Substitutions in a minibinder against a Chloroflexota LysM domain-containing protein

Target, a LysM domain-containing protein from Chloroflexota: MIRYLYVFILSQQMKRRDTMPKLEGDNLSAVYKKLAAEKRTEFARKVALLKTKAEHKVAAGETLSALALKYYGKSAKDYWMLIYEANKAAIGENPNVIKAGMVLKVPDLPEDMK

Starting binder, 63 residues: NSMSKEEIHDAFEERAIEVIQKGLLSESRTDNLLISFGDLEEDELNSFKSEQDVVDFVDSFKN

The site was mostly helical. The binder's first helix lay against the target's N-terminal stretch, Leu28 and Tyr32. Its second helix ran past target Lys39, Arg40, Lys46 and Lys77, and approached the acidic Asp78 and Asp112. All structures and outcomes here came from computation, and none was measured. Each design was compared with its parent, the best design up to that point.

With p.His9Ile, the ranking stayed about the same. Isoleucine rested against target Leu28 and Tyr32 as histidine had, although the pose shifted, so the imidazole ring appeared dispensable. The starting binder remained the parent.

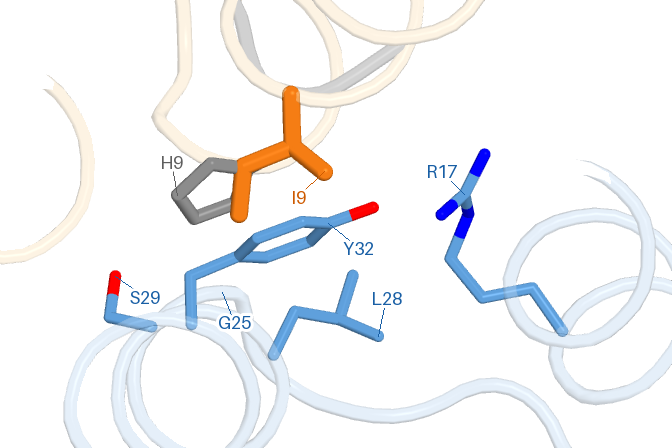
Binder p.His9Ile near target Leu28 and Tyr32, with the old binder overlaid on the new pose, the old side chain gray, the new one orange and target residues blue. In every panel, a dashed line is a polar contact in that particular model; the text follows the consensus of the predictions, so the two can differ.

Combining p.Ile20Gly and p.Phe37Met decreased predicted affinity sharply. Binder Ile20 had lain against target Phe8, and Phe37 against target Tyr32, but the variant could not be placed reliably. Lost hydrophobic surface and a helix loosened by glycine were both plausible causes.

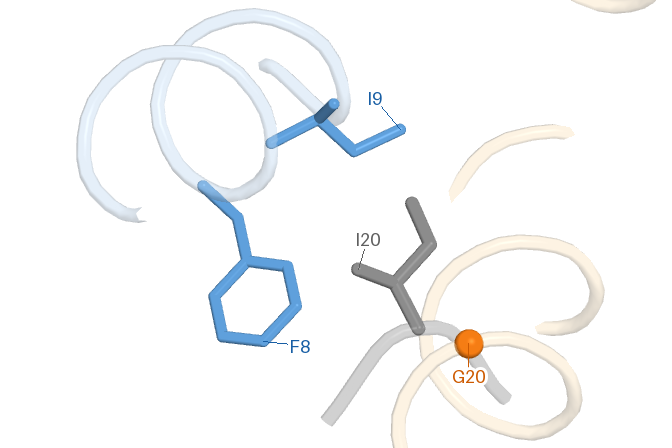
Binder p.Ile20Gly with target Phe8 and Ile9.

The p.Phe37Ile design ranked worse. Isoleucine still reached target Tyr32, but binder Phe12 lost its contacts with that ring and with target Leu5. The flat phenyl ring may have supported the surrounding packing better than a branched side chain.

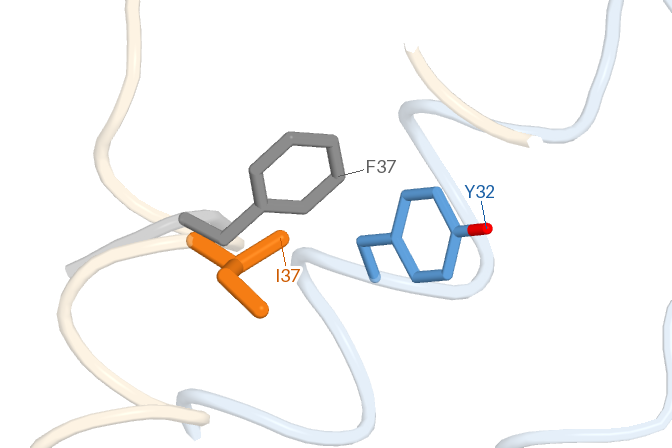
Binder p.Phe37Ile beside target Tyr32.

After p.Asn32Asp, predicted affinity fell steeply. The binder's asparagine had hydrogen-bonded to target Asp78, and the variant had no trustworthy pose. Replacing an amide donor with a carboxylate probably turned that attraction into repulsion.

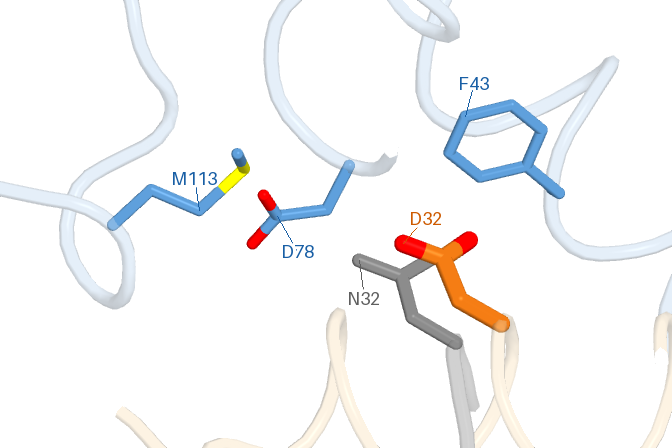
Binder p.Asn32Asp with target Phe43, Asp78 and Met113.

The substitution p.Gly38Asn ranked far worse. Binder Gly38 had made a backbone hydrogen bond to target Lys33, and no convincing complex emerged with asparagine. There may have been little room for a side chain where the two chains came so close.

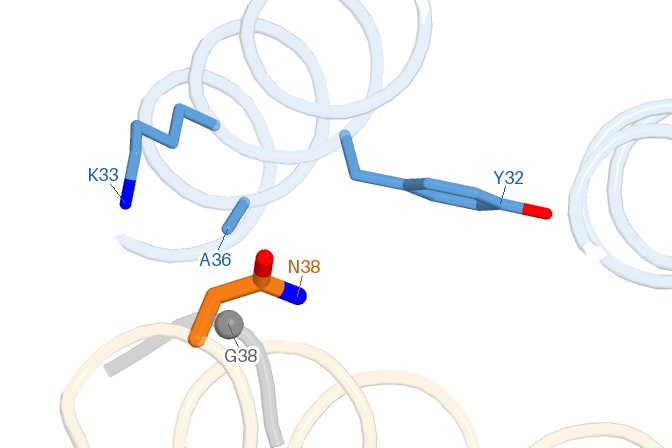
Binder p.Gly38Asn near target Tyr32, Lys33 and Ala36.

For p.Asp39Leu, the decrease in predicted affinity was large. Binder Asp39 had formed salt bridges with target Arg40 and Lys77, which leucine cannot do. The new pose was too uncertain to read, but losing the countercharge was the likely cost.

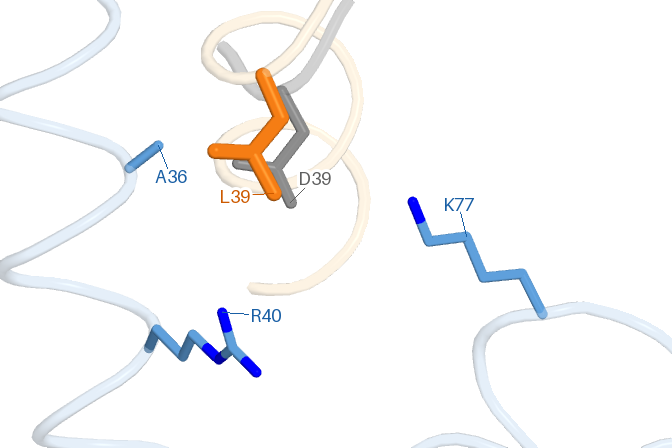
Binder p.Asp39Leu with target Arg40 and Lys77.

Together, p.Ala16Thr, p.Ile17Met and p.Asn32His left the ranking essentially unchanged. In the binder, position 16 lost its faint touch on target Leu5, and Met17 kept target Phe8 but not Leu5. His32 gave up the hydrogen bond to target Asp78, while staying against it and reaching Phe43. Gains and losses may have cancelled, and the parent was kept.

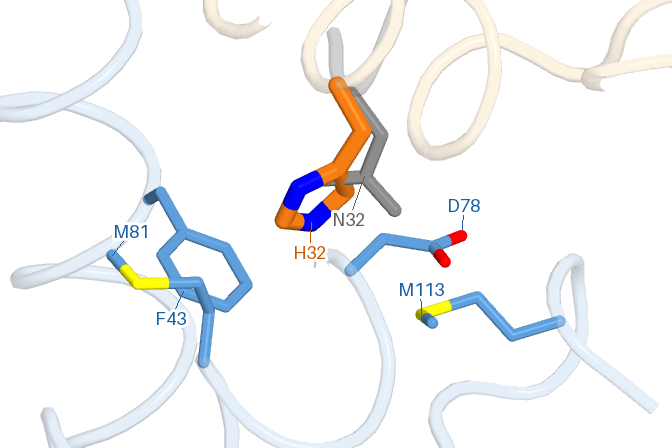
Binder p.Asn32His among target Phe43, Asp78, Met81 and Met113.

Predicted affinity decreased with p.Glu13Ile. The glutamate had nestled against the target's N-terminus, hydrogen-bonding to the backbone of Ile2, Tyr4 and Leu5. Isoleucine only grazed target Tyr32, and the pose moved, suggesting that this position needed a polar tip.

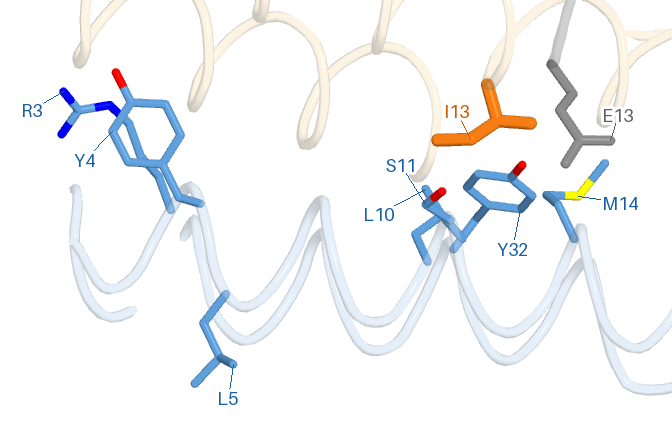
Binder p.Glu13Ile with target Tyr4, Leu5 and Tyr32.

The p.Ser28Thr design ranked better and became the parent. Threonine preserved serine's side-chain and backbone hydrogen bonds to target Asp112 and its contact with Met113, and also reached target Phe43. The extra methyl group probably added nonpolar packing without sacrificing the hydroxyl.

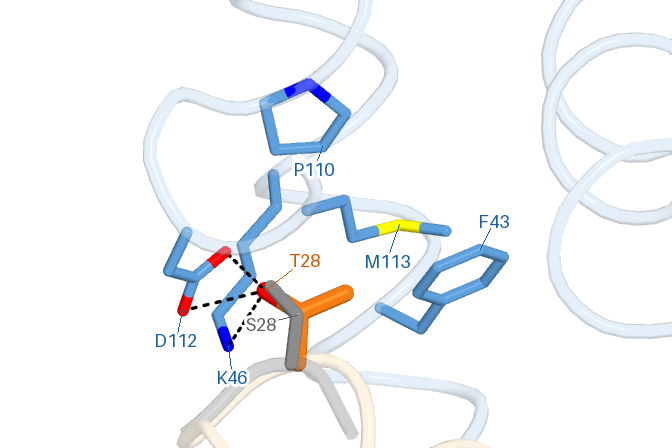
Binder p.Ser28Thr with target Phe43, Asp112 and Met113.

On that background, p.Ser26Asn decreased predicted affinity. Asparagine bonded to the backbone of target Asp112 just as serine had, but binder Thr28 lost its Phe43 contact and its backbone hydrogen bond to Asp112. The larger loop residue seemed to disturb its neighbour.

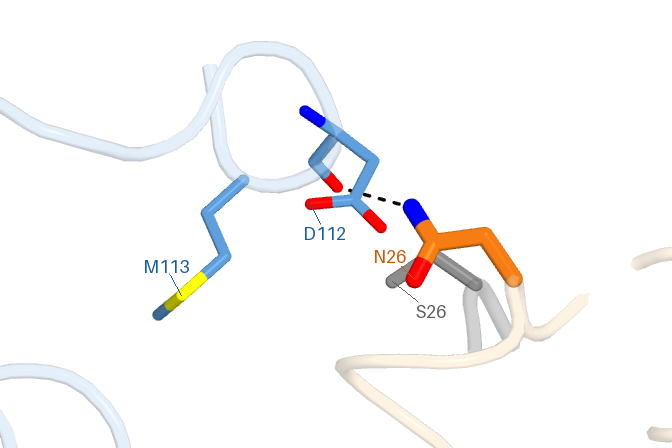
Binder p.Ser26Asn beside target Asp112 and Met113.

A worse ranking followed p.Asp39Ser. The salt bridge to target Arg40 became a hydrogen bond, and binder Arg29 lost its salt bridge to target Asp78. A neutral hydroxyl was apparently an incomplete replacement for negative charge.

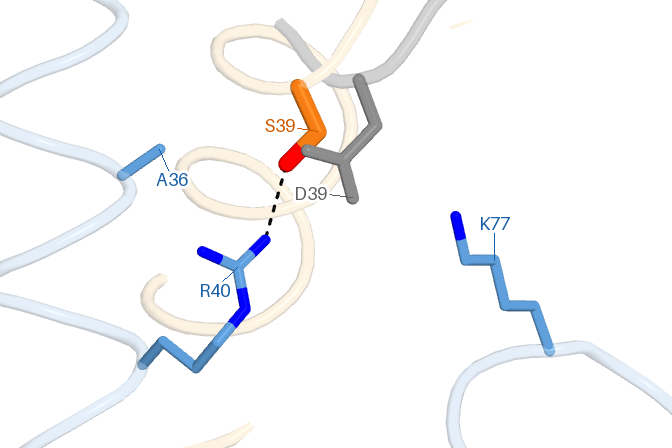
Binder p.Asp39Ser with target Arg40 and Lys77.

The pair p.Phe12Tyr and p.Ser26His ranked worse. Binder position 12 lost its hold on target Tyr32, while His26 touched target Asp112 without serine's hydrogen bond. The pose shifted and binder His9 left target Leu28 and Tyr32. Either substitution could have been responsible.

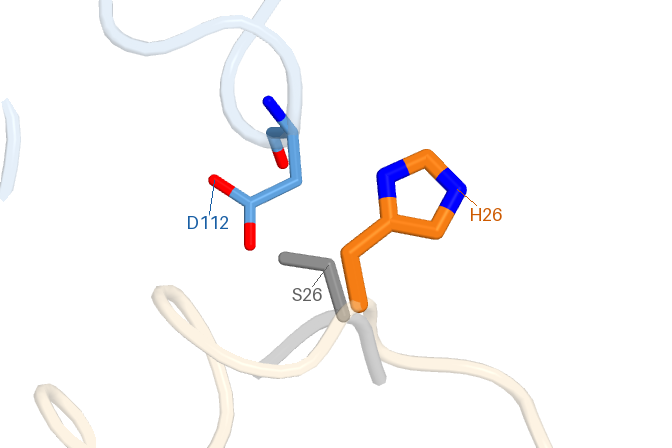
Binder p.Ser26His next to target Asp112.

With p.Arg29Glu, predicted affinity went down. Arginine had made a salt bridge to target Asp78 and hydrogen bonds to Tyr79 and the Met113 backbone. Glutamate lost these and placed a negative charge near Asp78, presumably an unfavorable exchange.

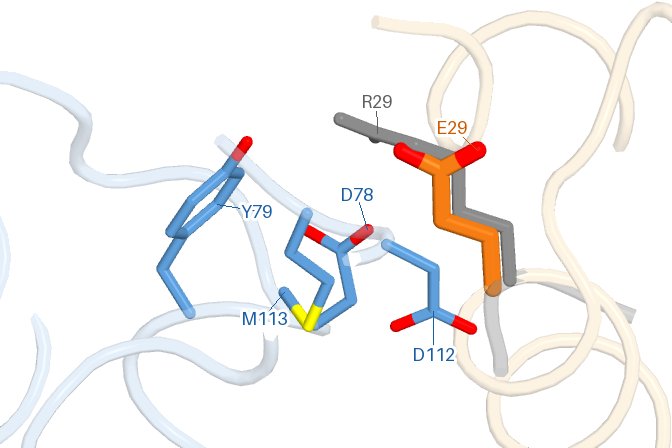
Binder p.Arg29Glu with target Asp78, Tyr79 and Met113.

Introducing p.His9Phe and p.Asp39Glu increased predicted affinity, and both were carried forward. Binder Phe9 covered the same target residues as histidine, Leu28, Ser29 and Tyr32, with a more hydrophobic ring. The longer Glu39 bridged to target Lys77 as well as Arg40, where the parent's aspartate reached only Arg40. Their contributions could not be separated. The backbone bond from binder Gly38 to target Lys33 disappeared, so it was evidently not essential.

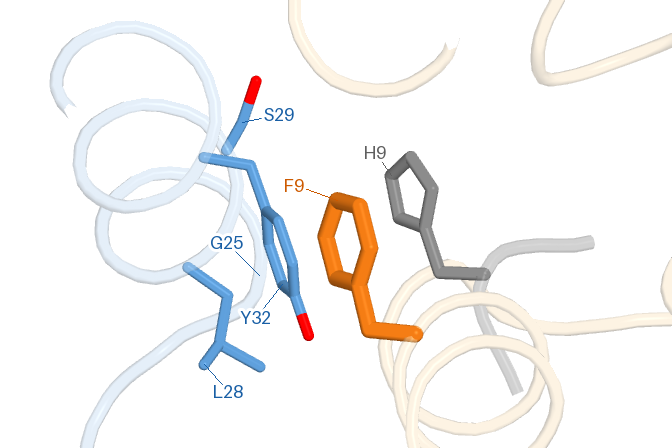
Binder p.His9Phe against target Leu28, Ser29 and Tyr32.

The design carrying p.Phe9Pro and p.Phe12Trp ranked far worse. Binder Pro9 retained only target Leu28, losing Ser29 and Tyr32, while Trp12 kept target Tyr32 and added Leu5. Proline may have distorted the first helix, though the tryptophan could also have contributed.

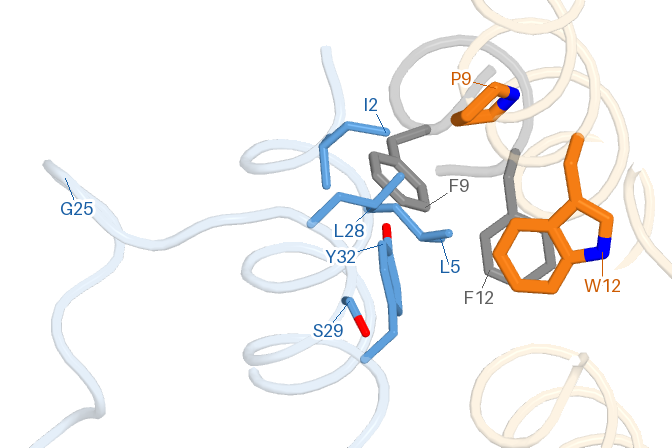
Binder p.Phe9Pro and p.Phe12Trp with target Leu5, Leu28, Ser29 and Tyr32.

Predicted affinity dropped greatly with p.Arg29Thr and p.Asn32Trp. Binder Thr29 hydrogen-bonded to target Asp78 but lost arginine's contacts with Tyr79 and Met113. Trp32 left target Asp78, kept Met81 and spread onto Arg40, Phe43 and Glu85, while binder Ile35 lost Met81. The indole may have crowded its neighbours, and removing the positive charge may also have hurt.

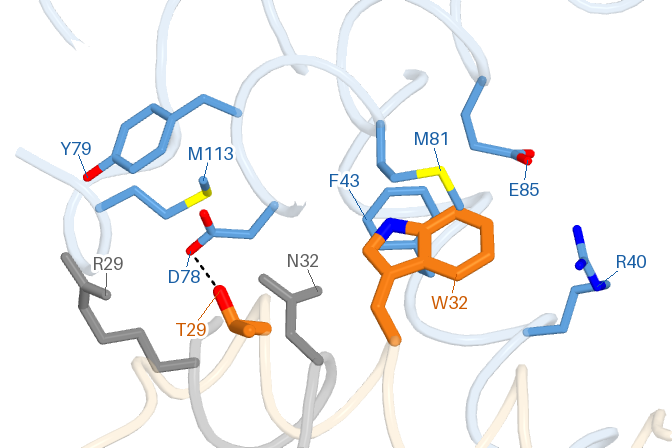
Binder p.Arg29Thr and p.Asn32Trp with target Arg40, Phe43, Asp78, Tyr79 and Met81.

The combination of p.Val19Leu, p.Arg29Lys and p.Asn32Met ranked better, making it the new parent. Binder position 19 had no stable target contact before or after. Lys29 traded arginine's hydrogen bonds for a salt bridge to target Asp78 and lay against Tyr79 and Met113. Met32 kept target Asp78 and Met81 and added Phe43 and Met113, suggesting that a flexible nonpolar chain suited this patch. The pose also shifted, bringing binder Glu13 into a hydrogen bond with target Tyr32, and no single substitution could be credited.

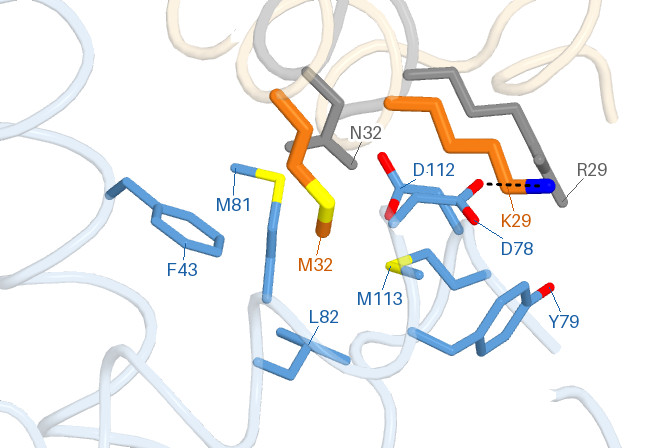
Binder p.Arg29Lys and p.Asn32Met with target Phe43, Asp78, Tyr79, Met81 and Met113.

Adding p.Leu25Val, p.Ile35Arg and p.Ser36His caused a large decrease in predicted affinity. Binder position 25 stayed without a lasting target contact, and His36 leaned on target Lys77, which serine had only brushed. Ile35 had packed against target Lys39, Arg40, Phe43 and Met81, whereas Arg35 kept only the like-charged Arg40. Repulsion and lost packing could explain the result and the shifted pose, although this substitution was not tested alone.

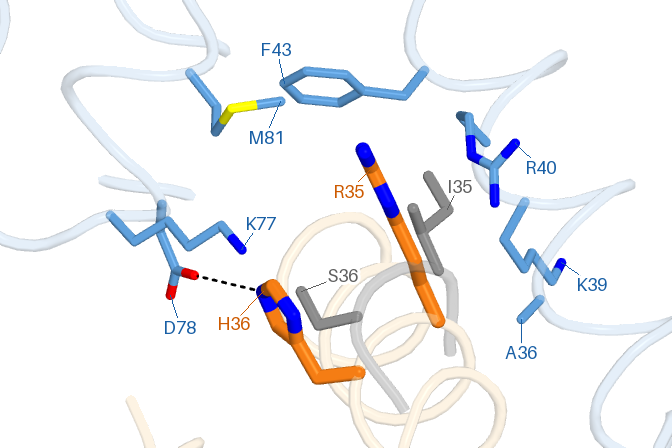
Binder p.Ile35Arg and p.Ser36His with target Lys39, Arg40, Phe43, Lys77 and Met81.

The best design overall carried p.His9Phe, p.Val19Leu, p.Ser28Thr, p.Arg29Lys, p.Asn32Met and p.Asp39Glu. It ranked far better than the starting binder, and its interface was predicted with confidence.

Final binder: NSMSKEEIFDAFEERAIELIQKGLLSETKTDMLLISFGELEEDELNSFKSEQDVVDFVDSFKN

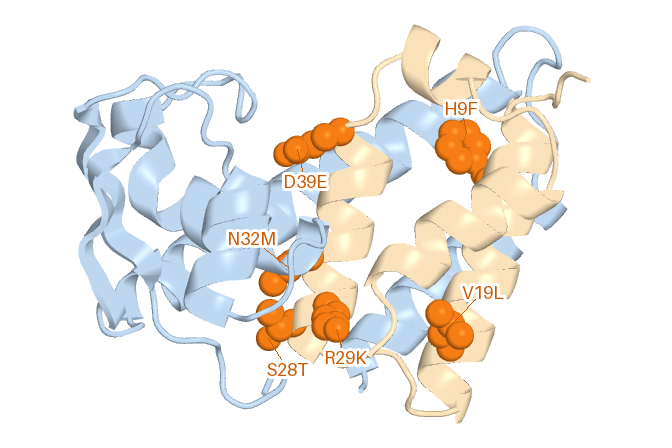
The final complex, with the target pale blue, the binder pale orange and side chains that differ from the start as orange spheres.

The predictions favored a binder that covered two hydrophobic patches and matched the charges around them. At target Leu28 and Tyr32, the best design used phenylalanines at binder positions 9, 12 and 37, alongside a polar Glu13. At target Phe43, Met81 and Met113, it used a flexible Met32 and an aliphatic Ile35. A small Ser26 and the hydroxyl of Thr28 engaged target Asp112. Binder position 29 did best with a positive charge facing target Asp78, and position 39 with a negative charge facing Arg40.

The predictions disfavored acids at binder positions 29 and 32, neutral residues at 39, isoleucine at 13 or 37, and enlarging Ser26 or Gly38. On weaker evidence from combined substitutions, they also argued against proline at 9, glycine at 20, tryptophan at 32 and arginine at 35.